# Replacements in a minibinder against an Actinoplanes DNA-binding protein

This site poses a mixed chemical problem. A loop at the start of the target offers exposed backbone and a positive charge, while a nearby strand offers mostly nonpolar side chains and backbone of its own. A binder has to satisfy both surfaces at once. The target is a DNA-binding protein from Actinoplanes, and the chain shown may be one domain of it. All structures and binding outcomes here are computed predictions; nothing has been measured.

Target sequence: MGSRFVGAREIERWFGVSRQRVQQLIARPDWPAPCAVLAMGKIWLHEDIAAWAAEHRPELTPDDDPDDSGRPGA

Starting binder, a minibinder of 91 residues: SKITEMTLRVTFKGVPLQIVVQIDGPVFVLAGGKIAGQIEASEDGLDLDRIYISEEPELERFVKENLDDLKKMLRENEKKIVSILKKLLAQ

Predicted structure:
Amino acid sequence: MGSRFVGAREIERWFGVSRQRVQQLIARPDWPAPCAVLAMGKIWLHEDIAAWAAEHRPELTPDDDPDDSGRPGA
Amino acid sequence: SKITEMTLRVTFKGVPLQIVVQIDGPVFVLAGGKIAGQIEASEDGLDLDRIYISEEPELERFVKENLDDLKKMLRENEKKIVSILKKLLAQ
């Protein structure tokens, strides 16, 4: 996901998690502040979510997983 | 690598607006670099009956006071917006 602005549904696709799980992440005190609040929901900057993911959930780094093809045979 | 968004710049009543068309997500209308509104879009067009408005007071007022004129501007630019979306999706 490379779009500048992301809502909860884009985060679901990005992290590969359920809507319920995204709502749990959004509720965390350390989750980034939204860049906009609209009638339908909150919007975040992609870069803020990416930075949060890199710090708190490295395995949730976006679809640019360069080494996934080299997964160990465990 | 894929281009994930394109911006259409429009002057509306002397105010520069940016219409941000994203490959995955809705269309956003920005005023002063801030999201004033969100519109659902597809290759079939814009859903102008459901414009989601910012809750920031100045932006909310701007959109509500100009809603009919903003819808008219969006209808006038709908073909351009859809063309941009189609180009992004065709990558």

On the target, the loop contributes Met1 to Val6, with Arg4 as its charge and Phe5 as its aromatic ring. The strand contributes Cys35 to Leu38, followed by Ala39 and Met40, with Ile43 close by. Glu10, on a helix, adds a negative charge. The starting binder meets these residues mainly through its strands and the loop around residues 52 to 55.

1. The first design carries Thr4→Asp/Pro26→Met/Glu40→Asn. In the starting binder, Thr4 sits in a loop against target Gly2, strand residue Pro26 only grazes Glu10, and Glu40 touches nothing steadily. The trio is predicted to improve binding, and it becomes the best design so far. Met26 now rests on Glu10, while Asp4 and Asn40 have no steady contact. The longer Met26 side chain may help by reaching the target, but the three replacements cannot be separated here.

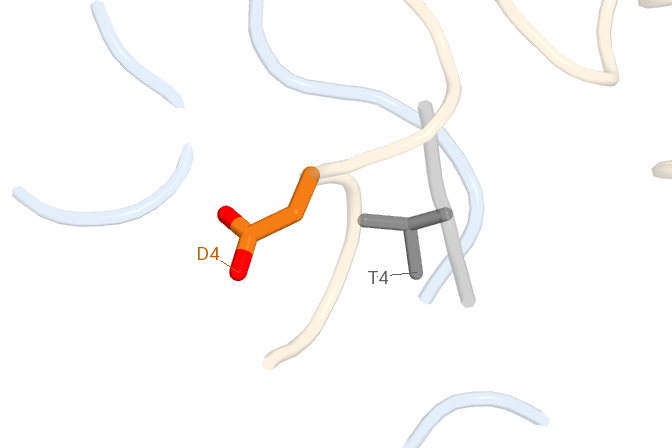
Close-up of Thr4→Asp, old side chain gray and new one orange, with the old binder laid onto the new pose; target residues would be blue, but none is close enough to be drawn. Throughout, dashed lines are the polar contacts of just the one model drawn; the discussion ignores those that don't recur across predictions.

2. Next comes Lys2→Met/Met6→Lys/Ile23→Thr. Lys2 brushes target Met1, Met6 lies against Gly2, and Ile23 contacts Gly2 while sharing a backbone-to-backbone hydrogen bond with it. The outcome is expected to be about even, so the best design so far stays in place. Met2 loses its slight contact and Thr23 only skims Gly2 and Ser3, but the Lys6 side chain hydrogen-bonds to the backbone of Gly2. That new polar contact possibly offsets what is lost.

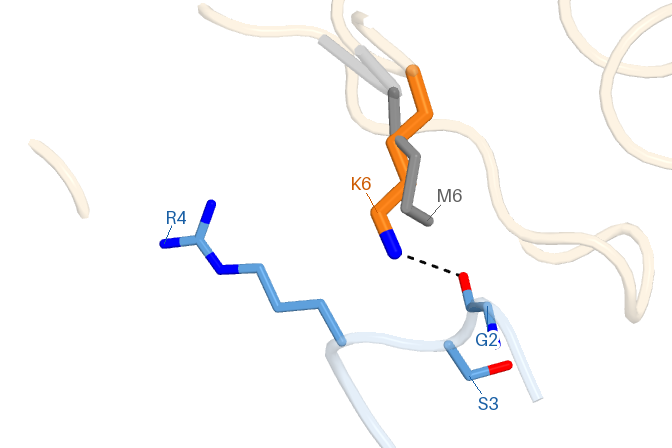
Close-up of Met6→Lys, with target residues Gly2, Ser3 and Arg4.

3. This design combines Gln22→Lys/Leu30→Asn/Glu55→Ile. Gln22, on a strand, touches target Ser3 and Phe5, and its side chain hydrogen-bonds to the backbone of Arg4 and Phe5. Leu30 covers Phe5. Glu55, in a loop, lies against Val37 and Leu38 and pairs with Val37 backbone to backbone. Together the replacements are expected to hurt binding badly, and the design is dropped. The model finds no reliable placement for the binder, so no new contacts can be read. Lysine near Arg4 and a polar side chain facing Phe5 are both plausible problems, but neither is isolated.

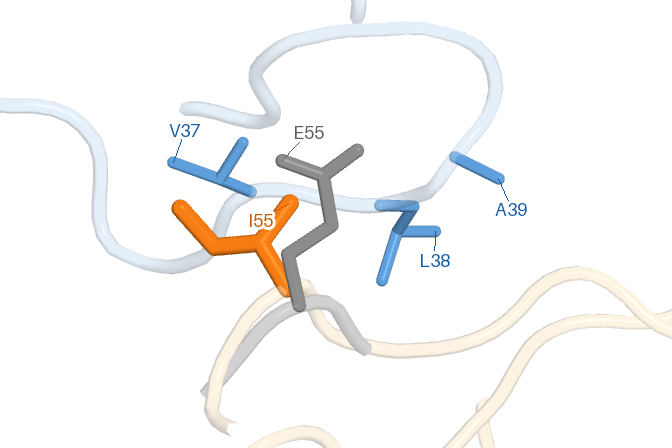
Close-up of Glu55→Ile, the variant laid onto the earlier design's pose, with target residues Val37, Leu38 and Ala39.

4. Here the single replacement is Glu5→Phe, on the binder's first strand. In the best design so far, which carries Asp4, Glu5 has no steady target contact. The replacement is predicted to impair binding severely and is not kept. The complex is no longer placed with confidence. Since Glu5 had no contact to lose, the cause may be the bulk of the aromatic ring.

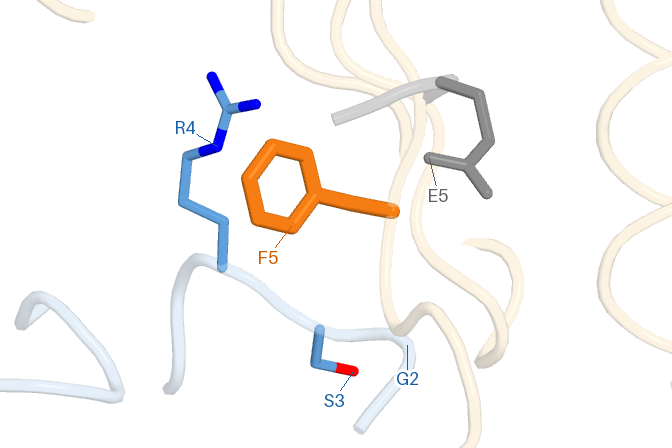
Close-up of Glu5→Phe, the variant laid onto the earlier design's pose, with target residues Gly2, Ser3 and Arg4.

5. The next design has Gln22→Leu/Tyr52→Leu/Ile53→Tyr. Gln22 has the contacts with Ser3, Arg4 and Phe5 described above, Tyr52 lies on target Met40, and Ile53 shares a backbone-to-backbone hydrogen bond with Ala39. The set is expected to hurt greatly, leaving the best design so far unchanged. Again the predicted placement is unreliable. Leucine cannot make the side-chain hydrogen bonds of Gln22, which may contribute, though the trio leaves each share unknown.

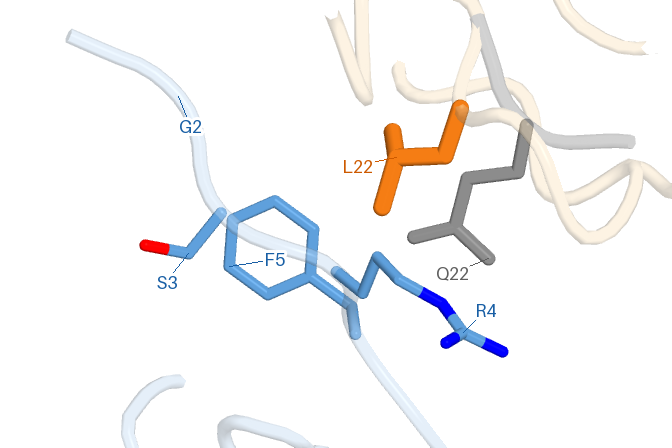
Close-up of Gln22→Leu, with target residues Gly2, Ser3, Arg4 and Phe5.

6. Ile3→Thr/Phe28→Tyr/Ile53→Lys follows. Ile3 contacts target Arg4, Phe28 sits against Phe5 and Ile43, and Ile53 holds its backbone pairing with Ala39. Binding is predicted to be much weaker, and the design is set aside. The binder shifts on the target: Tyr28 now meets Ala36 and Leu38, Thr3 and Lys53 have no steady contact, and Val20 and Met26 lose theirs with Phe5 and Glu10. The added polarity and charge may suit this largely nonpolar surface poorly, but no single replacement can be blamed.

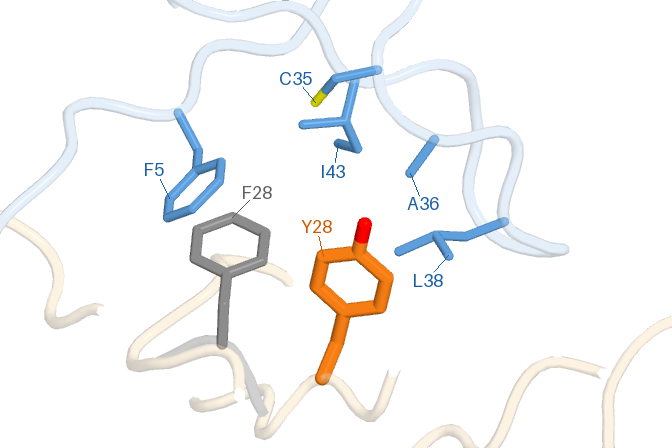
Close-up of Phe28→Tyr, with target residues Phe5, Cys35, Ala36, Leu38 and Ile43.

7. Glu55→Lys is tested alone. Glu55 pairs with the backbone of target Val37 through its own backbone, and it also touches Val37 and Leu38. This one replacement is predicted to impair binding severely, so Glu55 remains. No trustworthy placement comes out of the model. The charge reverses, yet none of the contacts of Glu55 is with a charged residue, so they do not explain the size of the loss.

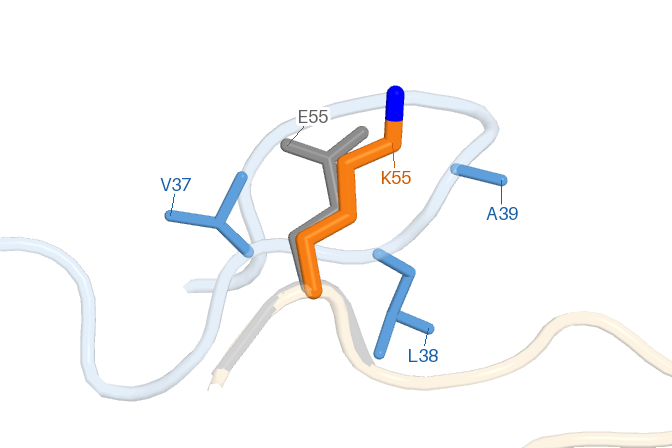
Close-up of Glu55→Lys, the variant laid onto the earlier design's pose, with target residues Val37, Leu38 and Ala39.

8. Asp4→Thr returns position 4 to its original residue while keeping Met26 and Asn40. Asp4 has no steady target contact. The replacement is expected to help, and the result becomes the best design so far. Thr4 touches Met1 and Gly2; elsewhere Gln38 gains Leu38, while Val20 loses Phe5. A small, uncharged side chain probably fits this loop better than an acid does.

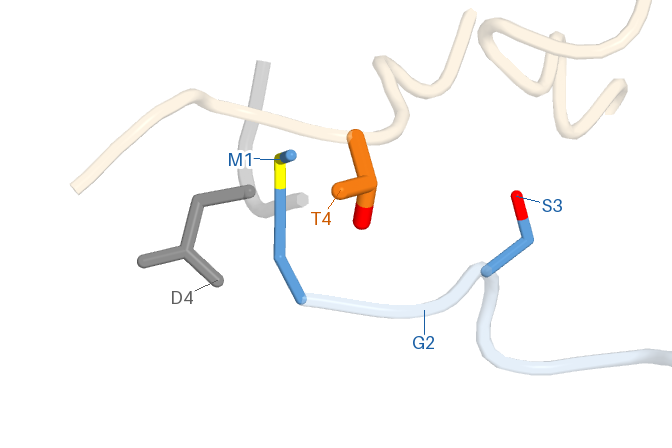
Close-up of Asp4→Thr, the old binder laid onto the new pose, with target residues Met1, Gly2 and Ser3.

9. Gln18→Glu changes a strand residue that has no steady contact with the target. It is predicted to make essentially no difference, and Gln18 is retained. Glu18 also touches nothing steadily, which likely explains why the added charge matters so little.

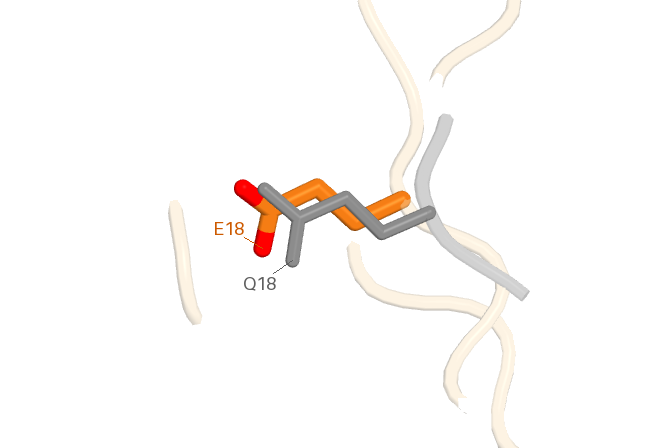
Close-up of Gln18→Glu; no target residue is close enough to be drawn.

10. This design joins Glu5→Phe/Glu55→Lys/Glu60→Lys. With Thr4 back, Glu5 contacts target Arg4 and forms a salt bridge with it. Glu55 keeps its backbone pairing with Val37 and touches Val37, Leu38 and Ala39, while Glu60, on a helix, has no steady contact. The combination is expected to hurt severely and is not carried forward. Its placement is not reliable. Phe5 and Lys55 were each costly alone when Asp4 was present, so either could be enough; the effect of Lys60 stays hidden.

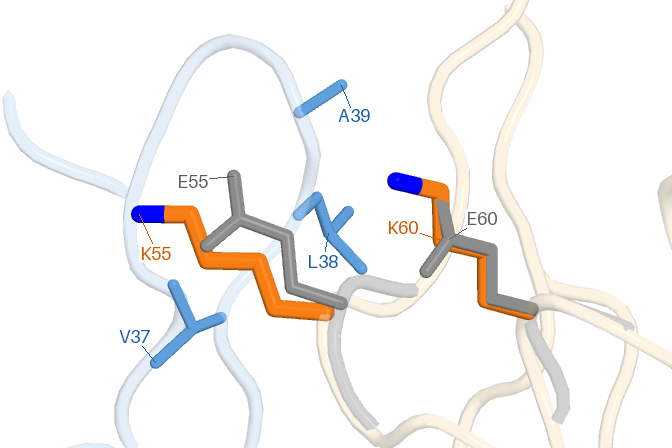
Close-up of Glu55→Lys/Glu60→Lys, the variant laid onto the earlier design's pose, with target residues Val37, Leu38 and Ala39.

11. Glu5→Phe/Glu55→Lys/Glu58→Asp keeps two of those replacements and changes a different helix residue. Glu5 and Glu55 have the contacts just described; Glu58 has none that is steady. Binding is again predicted to be far poorer, and the best design so far stands. The binder moves, none of the three new residues holds a steady contact, and Met26 and Gln38 let go of Glu10 and Leu38. Losing the negative charge beside Arg4 may add to the damage, but the contributions remain mixed.

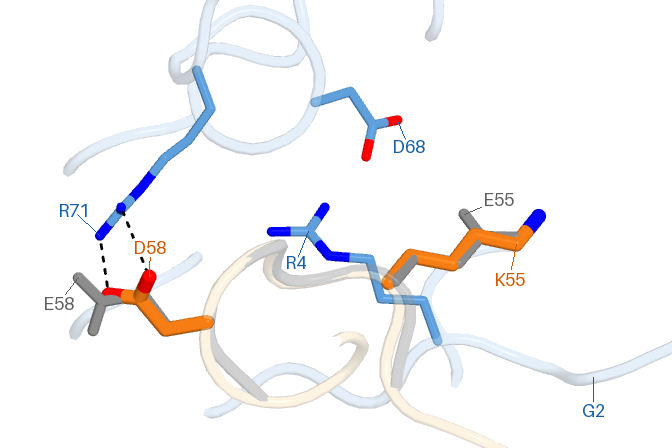
Close-up of Glu55→Lys/Glu58→Asp, the old binder laid onto the new pose, with target residues Gly2, Arg4, Asp68 and Arg71.

12. Gln22→Tyr/Asp24→Val/Ser54→Met comes next. Gln22 touches target Ser3 and Phe5 and hydrogen-bonds through its side chain to the backbone of Phe5. Asp24 lies near Glu10, a like charge, and Ser54 just reaches Val37 and Leu38. The trio is expected to be strongly harmful and is rejected. The model cannot place it with confidence. Removing the like charge at Asp24 does not rescue the design, but this says little about Val24 by itself.

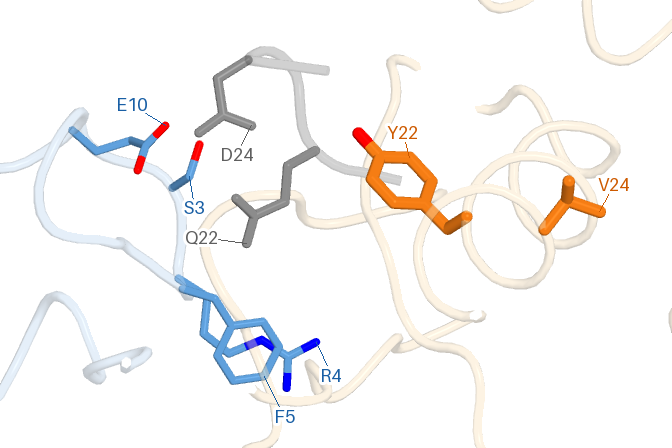
Close-up of Gln22→Tyr/Asp24→Val, the variant laid onto the earlier design's pose, with target residues Ser3, Arg4, Phe5 and Glu10.

13. Gln22→Tyr now stands alone, starting from the same contacts with Ser3 and Phe5. It is predicted to impair binding severely, and Gln22 stays. The whole binder shifts: Tyr22 lands on target Ala36 and hydrogen-bonds to the backbone of Val37, while Thr4 and Glu5 lose Gly2 and Arg4. The larger aromatic side chain probably does not fit where Gln22 sat. Tyrosine here is thus enough to spoil the predicted complex.

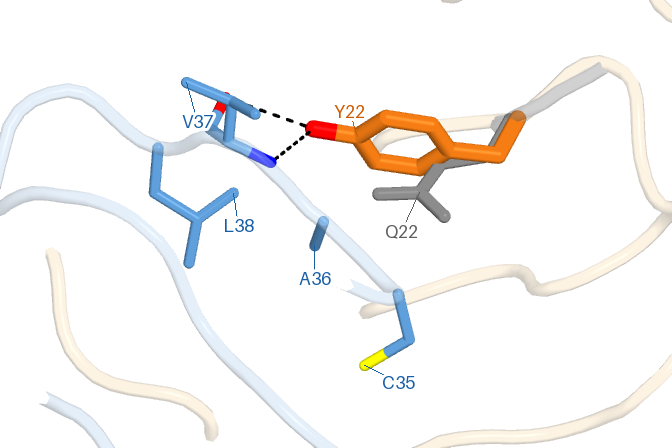
Close-up of Gln22→Tyr, the old binder laid onto the new pose, with target residues Cys35, Ala36, Val37 and Leu38.

14. Glu5→Leu removes the charge that forms a salt bridge with target Arg4. Little change is expected overall, so the best design so far keeps Glu5. Leu5 still touches Arg4, and Gln22 gains Arg4 while losing Ser3; Thr4 loses Gly2. The remaining contact with Arg4 may make up for the missing salt bridge.

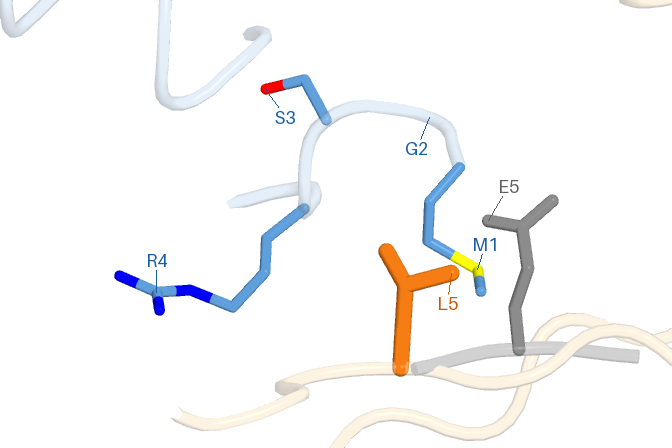
Close-up of Glu5→Leu, with target residues Met1, Gly2, Ser3 and Arg4.

15. Asp24→Phe/Phe28→Met/Ile53→Met alters three contact positions. Asp24 is near the like-charged Glu10, Phe28 covers target Phe5 and Ile43, and Ile53 pairs with Ala39 through its backbone. Together they are predicted to weaken binding greatly, and none is kept. The placement is uncertain. Losing the aromatic ring of Phe28 may matter, but the design does not isolate it.

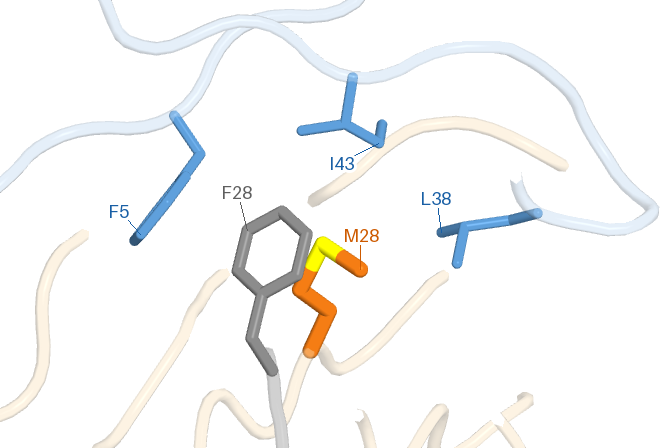
Close-up of Phe28→Met, with target residues Phe5, Leu38 and Ile43.

16. Leu30→Met exchanges one nonpolar strand residue for another; Leu30 rests on target Phe5. The prediction is close to neutral, and Leu30 is retained. Met30 keeps the contact with Phe5, probably because both side chains are nonpolar and similar in size.

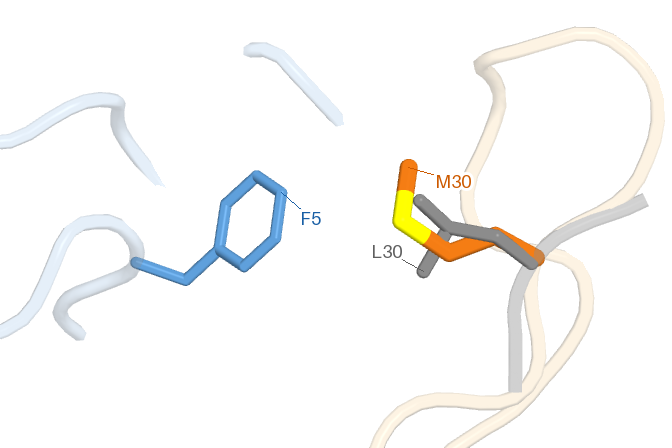
Close-up of Leu30→Met, with target residue Phe5.

17. Gln22→Asn keeps the amide group but shortens the side chain. Gln22 again begins with Ser3, Phe5 and the hydrogen bond to the backbone of Phe5. The replacement is expected to hurt binding badly and is not adopted. The binder shifts, and Asn22 hydrogen-bonds to the backbone of target Cys35 instead. Glu5, Met26 and Phe28 lose contacts with Arg4, Glu10 and Ile43. The shorter reach of asparagine is a likely reason.

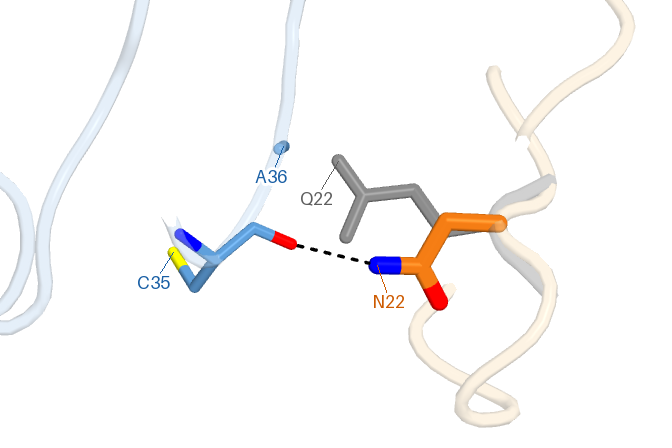
Close-up of Gln22→Asn, the old binder laid onto the new pose, with target residues Cys35 and Ala36.

The best design overall is the one reached with Asp4→Thr. It differs from the starting binder only by Pro26→Met/Glu40→Asn, and it is predicted to bind far better than that starting point.

Final binder sequence: SKITEMTLRVTFKGVPLQIVVQIDGMVFVLAGGKIAGQINASEDGLDLDRIYISEEPELERFVKENLDDLKKMLRENEKKIVSILKKLLAQ

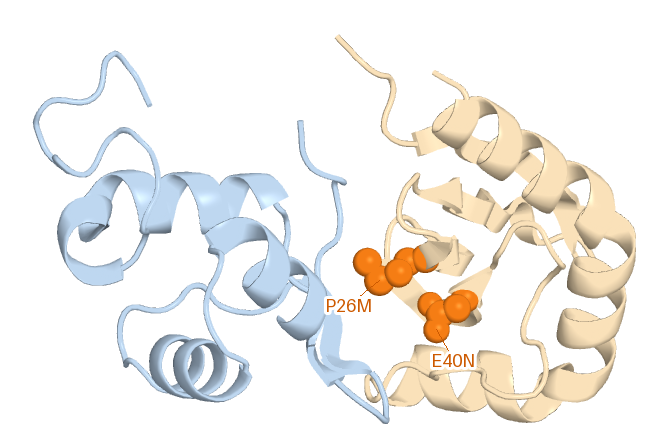
The whole final complex, target pale blue and binder pale orange, with the side chains that differ from the start shown as orange spheres.

**What this target wants from a binder**

The predictions favor a binder that holds the target's first loop and its nonpolar strand together. Gln22 is the most demanding position: Tyr and Asn fail alone, and Lys and Leu fail in combinations, so both the length and the amide of glutamine seem to matter. Glu55 should also stay, since Lys is costly alone, although the contacts do not say why.

Position 4 favors small, uncharged Thr over Asp. Position 5 accepts Glu or Leu beside Arg4, but Phe is best avoided. Against Phe5, position 30 accepts Leu or Met; polar Asn appears only in a failed combination. Met26 and Asn40 are favored as a pair. Met26 makes the visible contact, with Glu10, but their shares are not separated.

Phe28, Tyr52 and Ile53 line the nonpolar side of the site and are sensible to keep, though their replacements, like those at Asp24, were tested only in groups. Ile35 and Gln38 also make contacts but were never varied. Position 18, away from the target, tolerates a change of charge.